The target is an ABM domain-containing protein from Actinomycetes, and the sequence used here may be just one domain of it. The binding site spans a helical surface, the neighbouring strands and a short loop, and it offers both charged and hydrophobic side chains.

Target sequence: MLIFVNLFRVHGNPDDFERTFADTSAFMTKKDGYRRHRLVRVNGDEPRYLNIAEWADEGALRAAVADPLFEPHARALREHASSESLLCEVVQEYQA

The binder is a nanobody of 119 residues, which starts as: QVQLQESGGGLVQAGGSLRLSCAASGITISDNKMAWYRQTPGKQRERIAIITYSGKKYYVDSVKGRFTISRDDAKNTMYLQMNSLIPEDTAVYYCNLTYGDNIFDRDFWGRGTQVTVSS

Modelled complex:
């Protein structure tokens, strides 16, 4: 299982960013190996968001982003925000 | 090979103006988000102006109304017009281009140009 994390720092309108992200979500939820994701807003005045996504593996994520139809989504998100991306493995997991 | 080269820095009296240029080669600026940063010794580099794919412009409060970011796509060159300069604007100014490789952003930087504002 791959955990994919993005930090977005929005420099435009946060509502436009959220709508653009929703369009990207509609694309990604149909891709093979997609599991789930959350877009969360970081508490505070600064409009920062985290996308926390689960994929079957890194290969599945890389195949999804290699689809030419992803390119317009990537460009649209960059219009509203800068981002940092992290590919993570689970090293500890706990459940209540 | 992507290269960014700043020019137009120098010494200027308070209240004066400068125009910085950033010439890009190896990449088309109109397809990418570009920005100006500045840095004073001992501080983190601060992003002060952004121009997006669509030509939308964003500024930090400290430069709003005084600085204008622009680009000339035909010359593959970005500009920063700096008016009403104050000594606090003294810094090294860096050109930045953000290229997206789908899920990863890559930043390219110029070498910087010194702006010194004397009182």
């Amino acid at each position: 299982m791959l955990i994919f994390v993005n930090l977005f720092r929005v420099h435009g309108n946060p509502d436009d960013f959220e709508r653009t992200f929703a369009d990207t979500s509609a694309f990604m939820t149909k891709k093979d190996g997609y599991r789930r994701h959350r877009l969360v807003r970081v508490n505070g005045d600064e409009p920062r968001y985290l996308n926390i996504a689960e994929w079957a593996d890194e290969g599945a994520l890389r195949a999804a982003v290699a689809d030419p139809l992803f390119e317009p989504h990537a460009r649209a998100l960059r219009e509203h925000a800068s981002s940092e991306s992290l590919l993570c493995e689970v090293v500890q997991e706990y459940q209540a | 090979q992507v290269q960014l080269q700043e020019s137009g820095g120098g010494l200027v009296q308070a209240g004066g103006s400068l125009r910085l240029s950033c010439a890009a080669s190896g990449i088309t600026i109109s397809d990418n988000k570009m920005a100006w940063y500045r840095q004073t010794p001992g501080k983190q580099r601060e992003r002060i102006a952004i121009i997006t794919y669509s030509g939308k412009k964003y500024y930090v409060d400290s430069v709003k109304g005084r600085f204008t970011i622009s680009r000339d796509d035909a010359k593959n060159t970005m500009y920063l017009q700096m008016n009403s300069l104050i000594p606090e604007d003294t810094a090294v100014y860096y050109c930045n281009l953000t290229y997206g490789d789908n899920i990863f952003d890559r930043d390219f930087w110029g070498r910087g140009t010194q702006v010194t504002v004397s009182s």

Numbering runs sequentially along each chain and follows no antibody scheme. Every structure here is predicted, and every change in binding is a computational model's judgement, not a measurement.

At the start, the binder's Lys33 in CDR1 hydrogen-bonds to the target's His11 and to the backbone of Arg78 and Ala81. In CDR2, Thr52, Tyr53 and Ser54 gather around the target's Glu79, while Ile50 and Tyr58 rest on its His11. In CDR3, Asn102, Ile103 and Phe104 cover a largely hydrophobic target patch of Phe4, Val65, Phe70, Ser85 and Leu87, and Asp105 forms a salt bridge with the target's Arg78. Each round alters the incumbent, the best design so far, and its substitutions are carried forward only if they improve on it.

What happens when the binder takes K33H in CDR1 and S54G in CDR2? The pair is predicted to be harmful. The variant cannot be placed on the target with confidence, so only the old contacts can guide us. Histidine probably lacks the reach that lets Lys33 bond to the target's His11, Arg78 and Ala81, and glycine has no hydroxyl to offer the target's Glu79. Either change could be responsible.

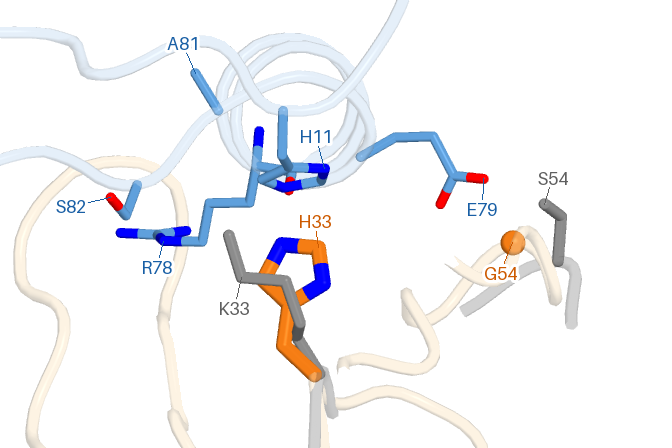
K33H and S54G, laid onto the earlier pose near the target's His11, Arg78, Glu79 and Ala81, with old side chains gray, new ones orange and target residues blue. Here and below, any dashes link polar atoms that lie close in one sampled model; only those that persist from model to model count as bonds in the text.

How about D31R in CDR1 with F104T in CDR3? This is predicted to be very harmful, and no reliable pose emerges. The binder's Asp31 only grazes the target's Arg75, but an arginine there would bring like charges together. Threonine, meanwhile, offers much less surface than the Phe104 ring that lies on the target's Ser85 and Leu87. Both are plausible costs.

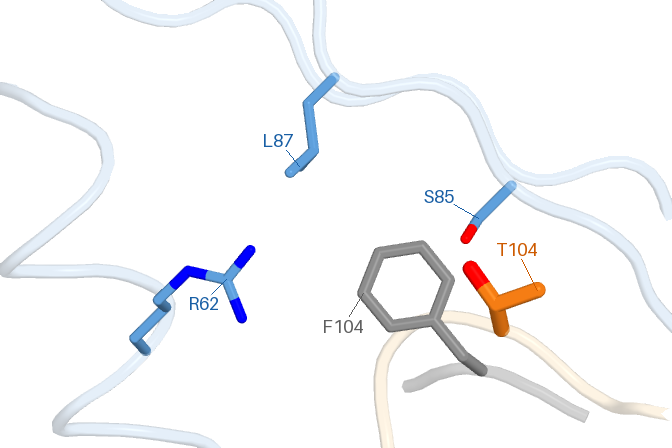
F104T beside the target's Arg62, Ser85 and Leu87.

Suppose two tyrosines go in, as D31Y and S54Y? The model predicts great harm and finds no convincing placement. The small Ser54 binds the target's Glu79 through both backbone and side chain, and a large ring may not fit that arrangement. Its effect cannot be separated from that of losing the binder's acid near the target's Arg75.

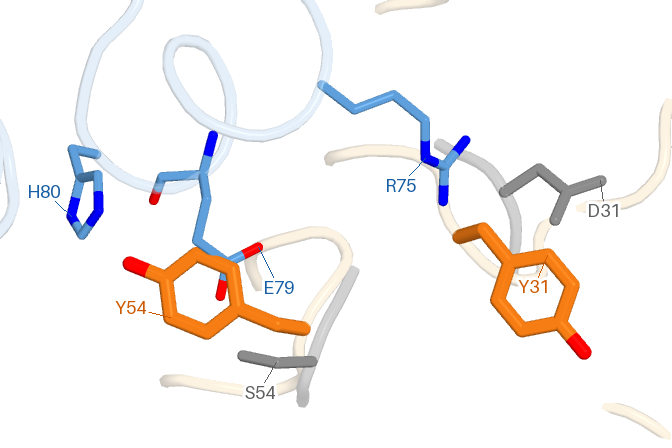
D31Y and S54Y, overlaid on the earlier pose, with the target's Arg75, Glu79 and His80.

What does a charge reversal, K33E, do alongside G100L in CDR3? The combination is predicted to be harmless but no real gain, so the starting design remains the incumbent. Glu33 gives up the lysine's hydrogen bonds and merely brushes the target's His11, Arg78 and Ser82, and Phe104 slips off the target's Ser85. Leu100, however, rests against Arg78, which glycine hardly reached. A gain at position 100 may be offsetting a loss at 33.

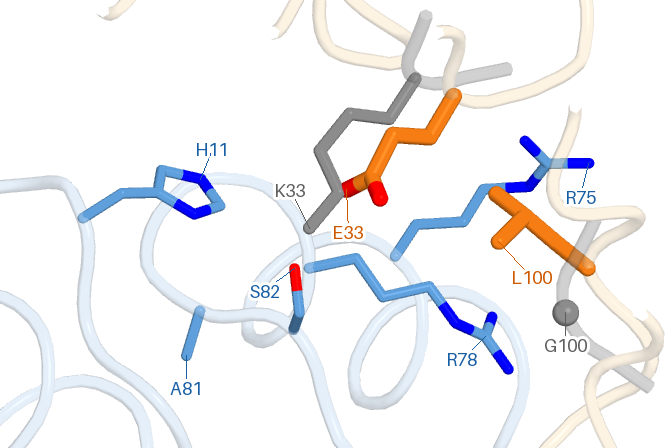
K33E and G100L among the target's His11, Arg75, Arg78, Ala81 and Ser82.

What if two of the binder's acids are replaced, through D31A and D105H? The change is predicted to be very harmful. There is no trustworthy pose to inspect, but the old roles are unequal: Asp31 scarcely meets the target's Arg75, whereas Asp105 makes a salt bridge with its Arg78. A mostly neutral histidine would replace that charge poorly, making D105H the likelier cause.

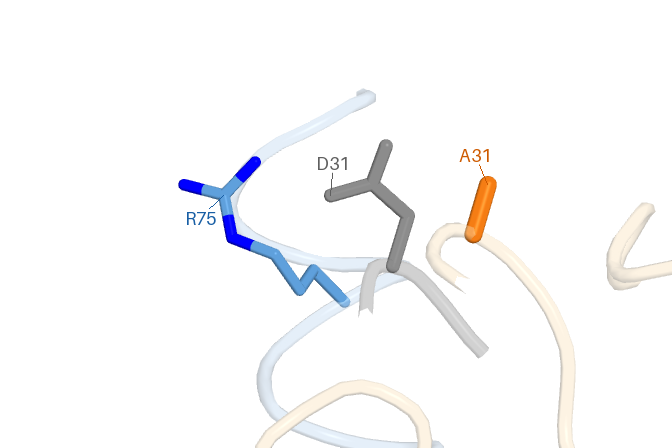
D31A next to the target's Arg75.

How do larger rings fare, with Y53W in CDR2 and F104W in CDR3? They are predicted to be harmful, and the variant's position on the target is uncertain. In the incumbent, Tyr53 lies against the target's Arg75, Arg78 and Glu79, and Phe104 against its Ser85 and Leu87. Tryptophan preserves aromatic character, so size or shape may be the trouble at one or both sites.

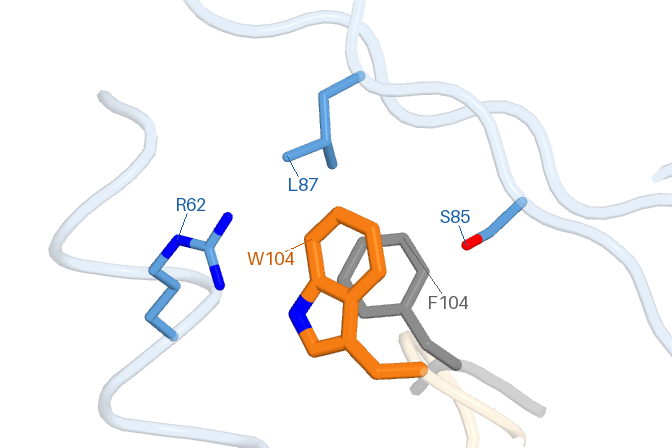
F104W with the target's Arg62, Ser85 and Leu87.

What comes of pairing D31E with G100T? This is predicted to be very helpful, and the variant becomes the incumbent. Glu31 skims the target's Arg75 just as aspartate did. Thr100, unlike glycine, both presses against the target's Arg78 and hydrogen-bonds to it. Other binder residues close around that arginine too: Lys33 and Asp105 now pack against it, and a backbone hydrogen bond to it passes from Asn102 to Ile103. The contacts point to threonine, whose compact side chain offers both a hydroxyl and a methyl group, although neither substitution is tested alone.

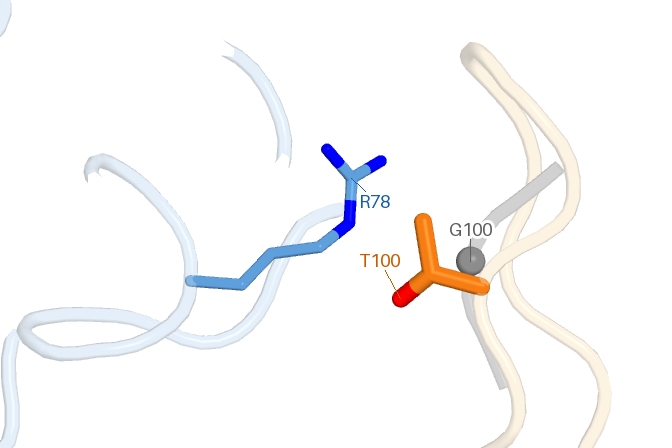
G100T beside the target's Arg78.

Where do K33D and the CDR3 substitution N102G take this design? Together they are predicted to be very harmful, leaving no dependable pose. Aspartate cannot donate the hydrogen bonds that Lys33 gives to the target's backbone at Arg78 and Ala81. Glycine removes the Asn102 side chain, which bonds to the backbone of the target's Val65 and touches its Phe70. Two separate footholds are probably weakened at once.

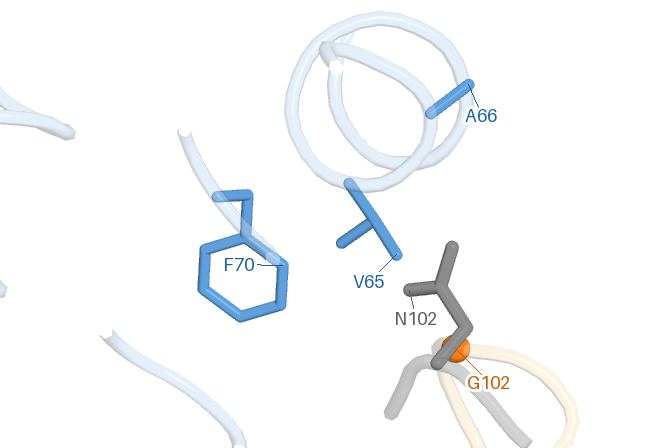
N102G near the target's Val65, Ala66 and Phe70.

What does I103Y do by itself in CDR3? It is predicted to be very harmful. Tyr103 still meets the target's Phe4 and Val65 and keeps its backbone bond to Arg78, but it loses the contact with Phe70 and the backbone bond to Ser85. The binder's Lys33 also stops packing against Arg78. A reasonable inference is that a long ring with a polar tip fits this hydrophobic patch badly and shifts CDR3 away from the target's strand.

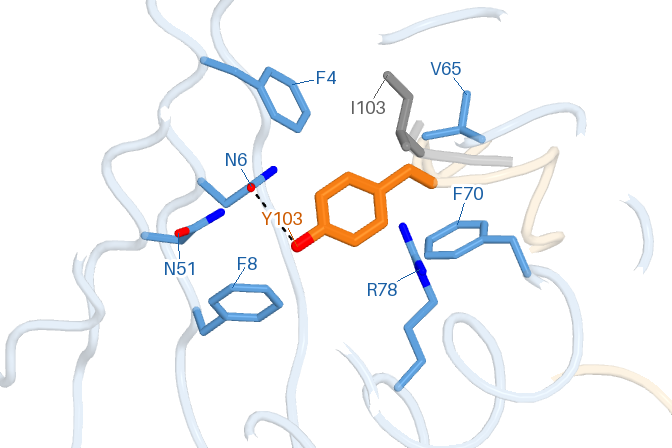
I103Y amid target residues including Phe4, Val65, Phe70 and Arg78.

And if a ring becomes an amide, as in Y53Q? The substitution is predicted to be harmful. Gln53 touches and hydrogen-bonds to the target's Arg75, but tyrosine spanned Arg75, Arg78 and Glu79. Elsewhere, the binder's Lys33 and Asn102 regain bonds to the target, while Thr100 loses its hydrogen bond to Arg78 and Asp105 its packing there. The broad ring seems to be worth more on this helix than a new polar contact.

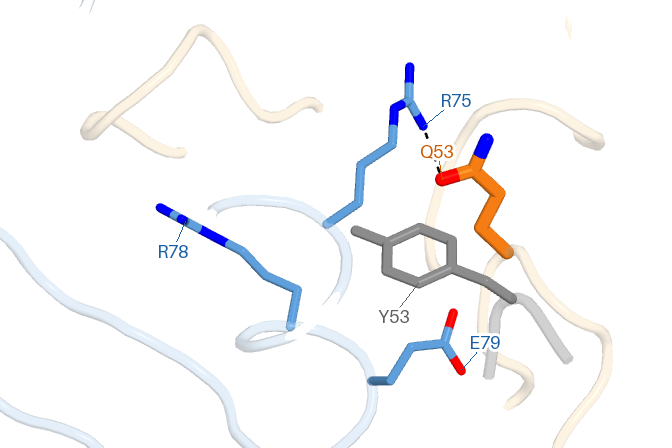
Y53Q against the target's Arg75, Arg78 and Glu79.

What follows from two conservative changes, E31D and, in CDR2, I50L? They are predicted to be helpful, and both enter the new incumbent alongside Thr100. The restored Asp31 makes a backbone hydrogen bond to the target's Arg75, and Leu50 leans on the target's His11 as isoleucine did. The gain might come from that bond or from a better hydrophobic fit. Evidently Glu31 is dispensable, which strengthens the case for Thr100 in the earlier improvement.

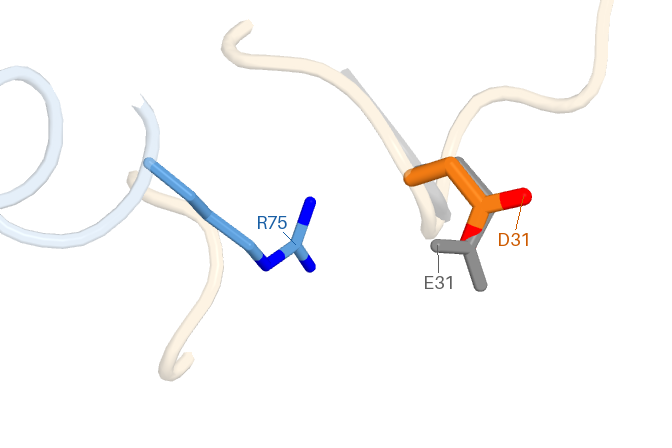
E31D beside the target's Arg75.

How does the design respond to D31S with Y53L? The prediction is that they are very harmful. Ser31 holds no consistent contact with the target, so the bond to Arg75 is gone. Leu53 only grazes the target's Arg75 and Glu79, without the tyrosine's packing or its backbone bond to Glu79. Hydrophobicity alone appears insufficient at position 53, though serine may share the blame.

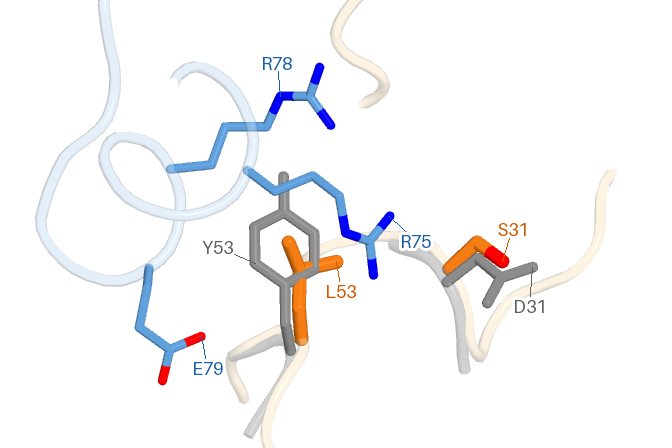
Y53L and D31S with the target's Arg75, Arg78 and Glu79.

What about shrinking two side chains, with Y53S and N102G? This is predicted to be harmful. Ser53 hydrogen-bonds to the target's Glu79 but cannot cover the helix, and Gly102 has only glancing contact with the target's Phe70, Ala74 and Arg78. The binder's Thr52 gains packing on Glu79, yet Lys33 and Thr100 each lose an interaction with Arg78. Reduced contact surface is a likely explanation.

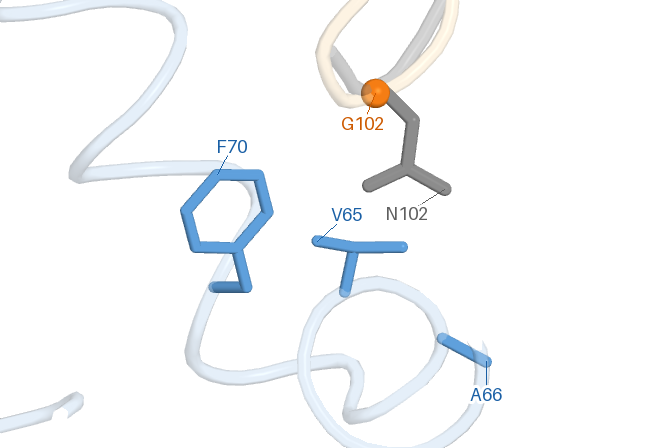
N102G alongside the target's Val65, Ala66 and Phe70.

What is the effect of Y53E together with T100F? The model predicts them to be very harmful. Glu53 forms a salt bridge with the target's Arg78, but it also sits close to the negative Glu79, so attraction probably comes with repulsion. Phe100 lies on the target's Ala74 and Arg78 without threonine's hydrogen bond. Despite some new contacts elsewhere, the binder also loses backbone bonds from Asp31 to Arg75 and from Ile103 to Arg78. A charge has to suit all its neighbours.

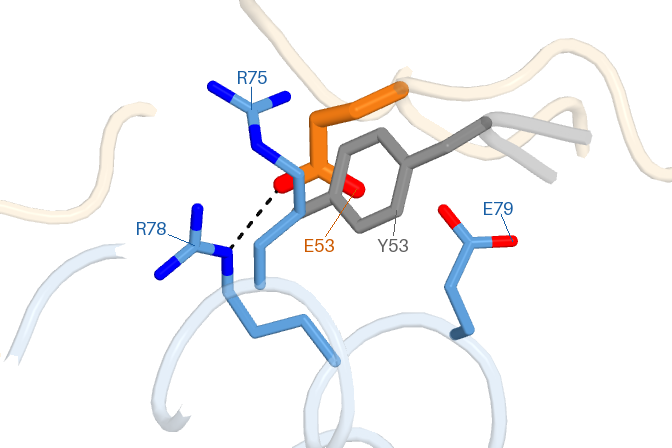
Y53E among the target's Arg75, Arg78 and Glu79.

What does K33D do with no accompanying substitution? Alone, it is predicted to be very harmful. Asp33 gains a salt bridge with the target's Arg78 but surrenders the lysine's packing on His11 and its bonds to the backbone of Arg78 and Ala81. CDR2 rearranges as well, with Tyr53 and Ser54 losing their backbone bonds to the target's Glu79 as other bonds form. Lysine's length and hydrogen-bond donors seem to matter more than pairing charges with the arginine. The earlier tolerance of K33E may reflect glutamate's longer reach or compensation by Leu100.

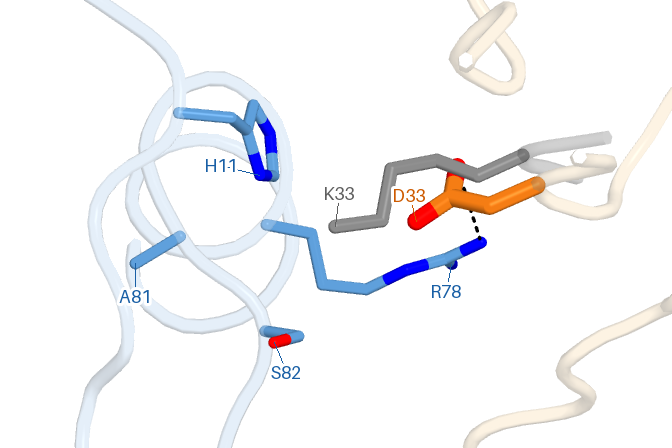
K33D near the target's His11, Arg78, Ala81 and Ser82.

What happens when only the branching of a side chain changes, in I103L? It is predicted to be helpful, and Leu103 joins the incumbent. Leucine keeps the packing on the target's Phe4 and Val65 and the backbone bond to Ser85, which tyrosine lost, while giving up Phe70 and the bond to Arg78. The binder's Asn102 shifts from Val65 toward the target's Glu71 and Ala74, Thr52 gains packing on Glu79, and Asp31 loses its bond to Arg75. Leucine may let the loop settle more comfortably, but this mix of gains and losses does not clearly explain the improvement.

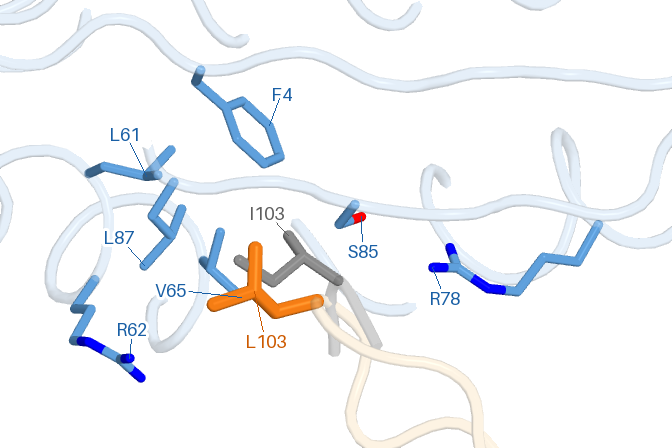
I103L surrounded by target residues including Phe4, Val65, Arg78 and Ser85.

And what if an acid in CDR3 gives way to a large ring, as D105W? That is predicted to be very harmful, and the model cannot settle on a pose. Asp105 both packs against the target's Arg78 and pairs with its charge. Tryptophan cannot make that salt bridge and may also crowd the site, an interpretation consistent with the round containing D105H.

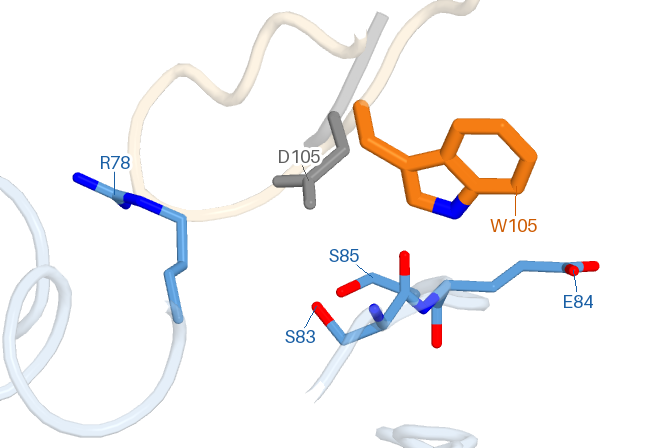
D105W with the target's Arg78, Ser83, Glu84 and Ser85.

The best design overall is the incumbent produced by I103L. It differs from the start by I50L, G100T and I103L, position 31 having returned to aspartate. It is predicted to bind far better than the starting nanobody, and its interface is modelled with confidence.

Final sequence: QVQLQESGGGLVQAGGSLRLSCAASGITISDNKMAWYRQTPGKQRERIALITYSGKKYYVDSVKGRFTISRDDAKNTMYLQMNSLIPEDTAVYYCNLTYTDNLFDRDFWGRGTQVTVSS

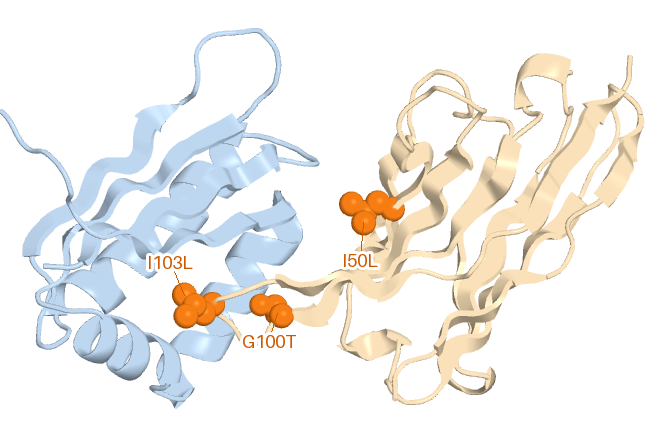
The whole final complex, with the target pale blue, the binder pale orange and the side chains changed by I50L, G100T and I103L as orange spheres.

So what does this target want from a binder? The predictions favor surrounding its Arg78 with complementary partners: a long lysine at binder position 33 to bond to the backbone, a compact threonine at 100 to pack and hydrogen-bond, and an aspartate at 105 for the salt bridge. They favor tyrosine at 53 across the target's Arg75, Arg78 and Glu79, flanked by the small hydroxyl side chains of Thr52 and Ser54, with Leu50 and Tyr58 against the target's His11. On the hydrophobic patch they prefer an aliphatic residue at 103, with leucine the best of those tried. Asn102 and Phe104 stay beside it, though these, like Ser54, are changed only in paired substitutions.

The predictions argue against aspartate at 33, tyrosine at 103, giving up the acid at 105, and exchanging Tyr53 for a smaller or charged side chain. They also discourage buying a new salt bridge to the target's Arg78 at the price of existing packing and backbone hydrogen bonds.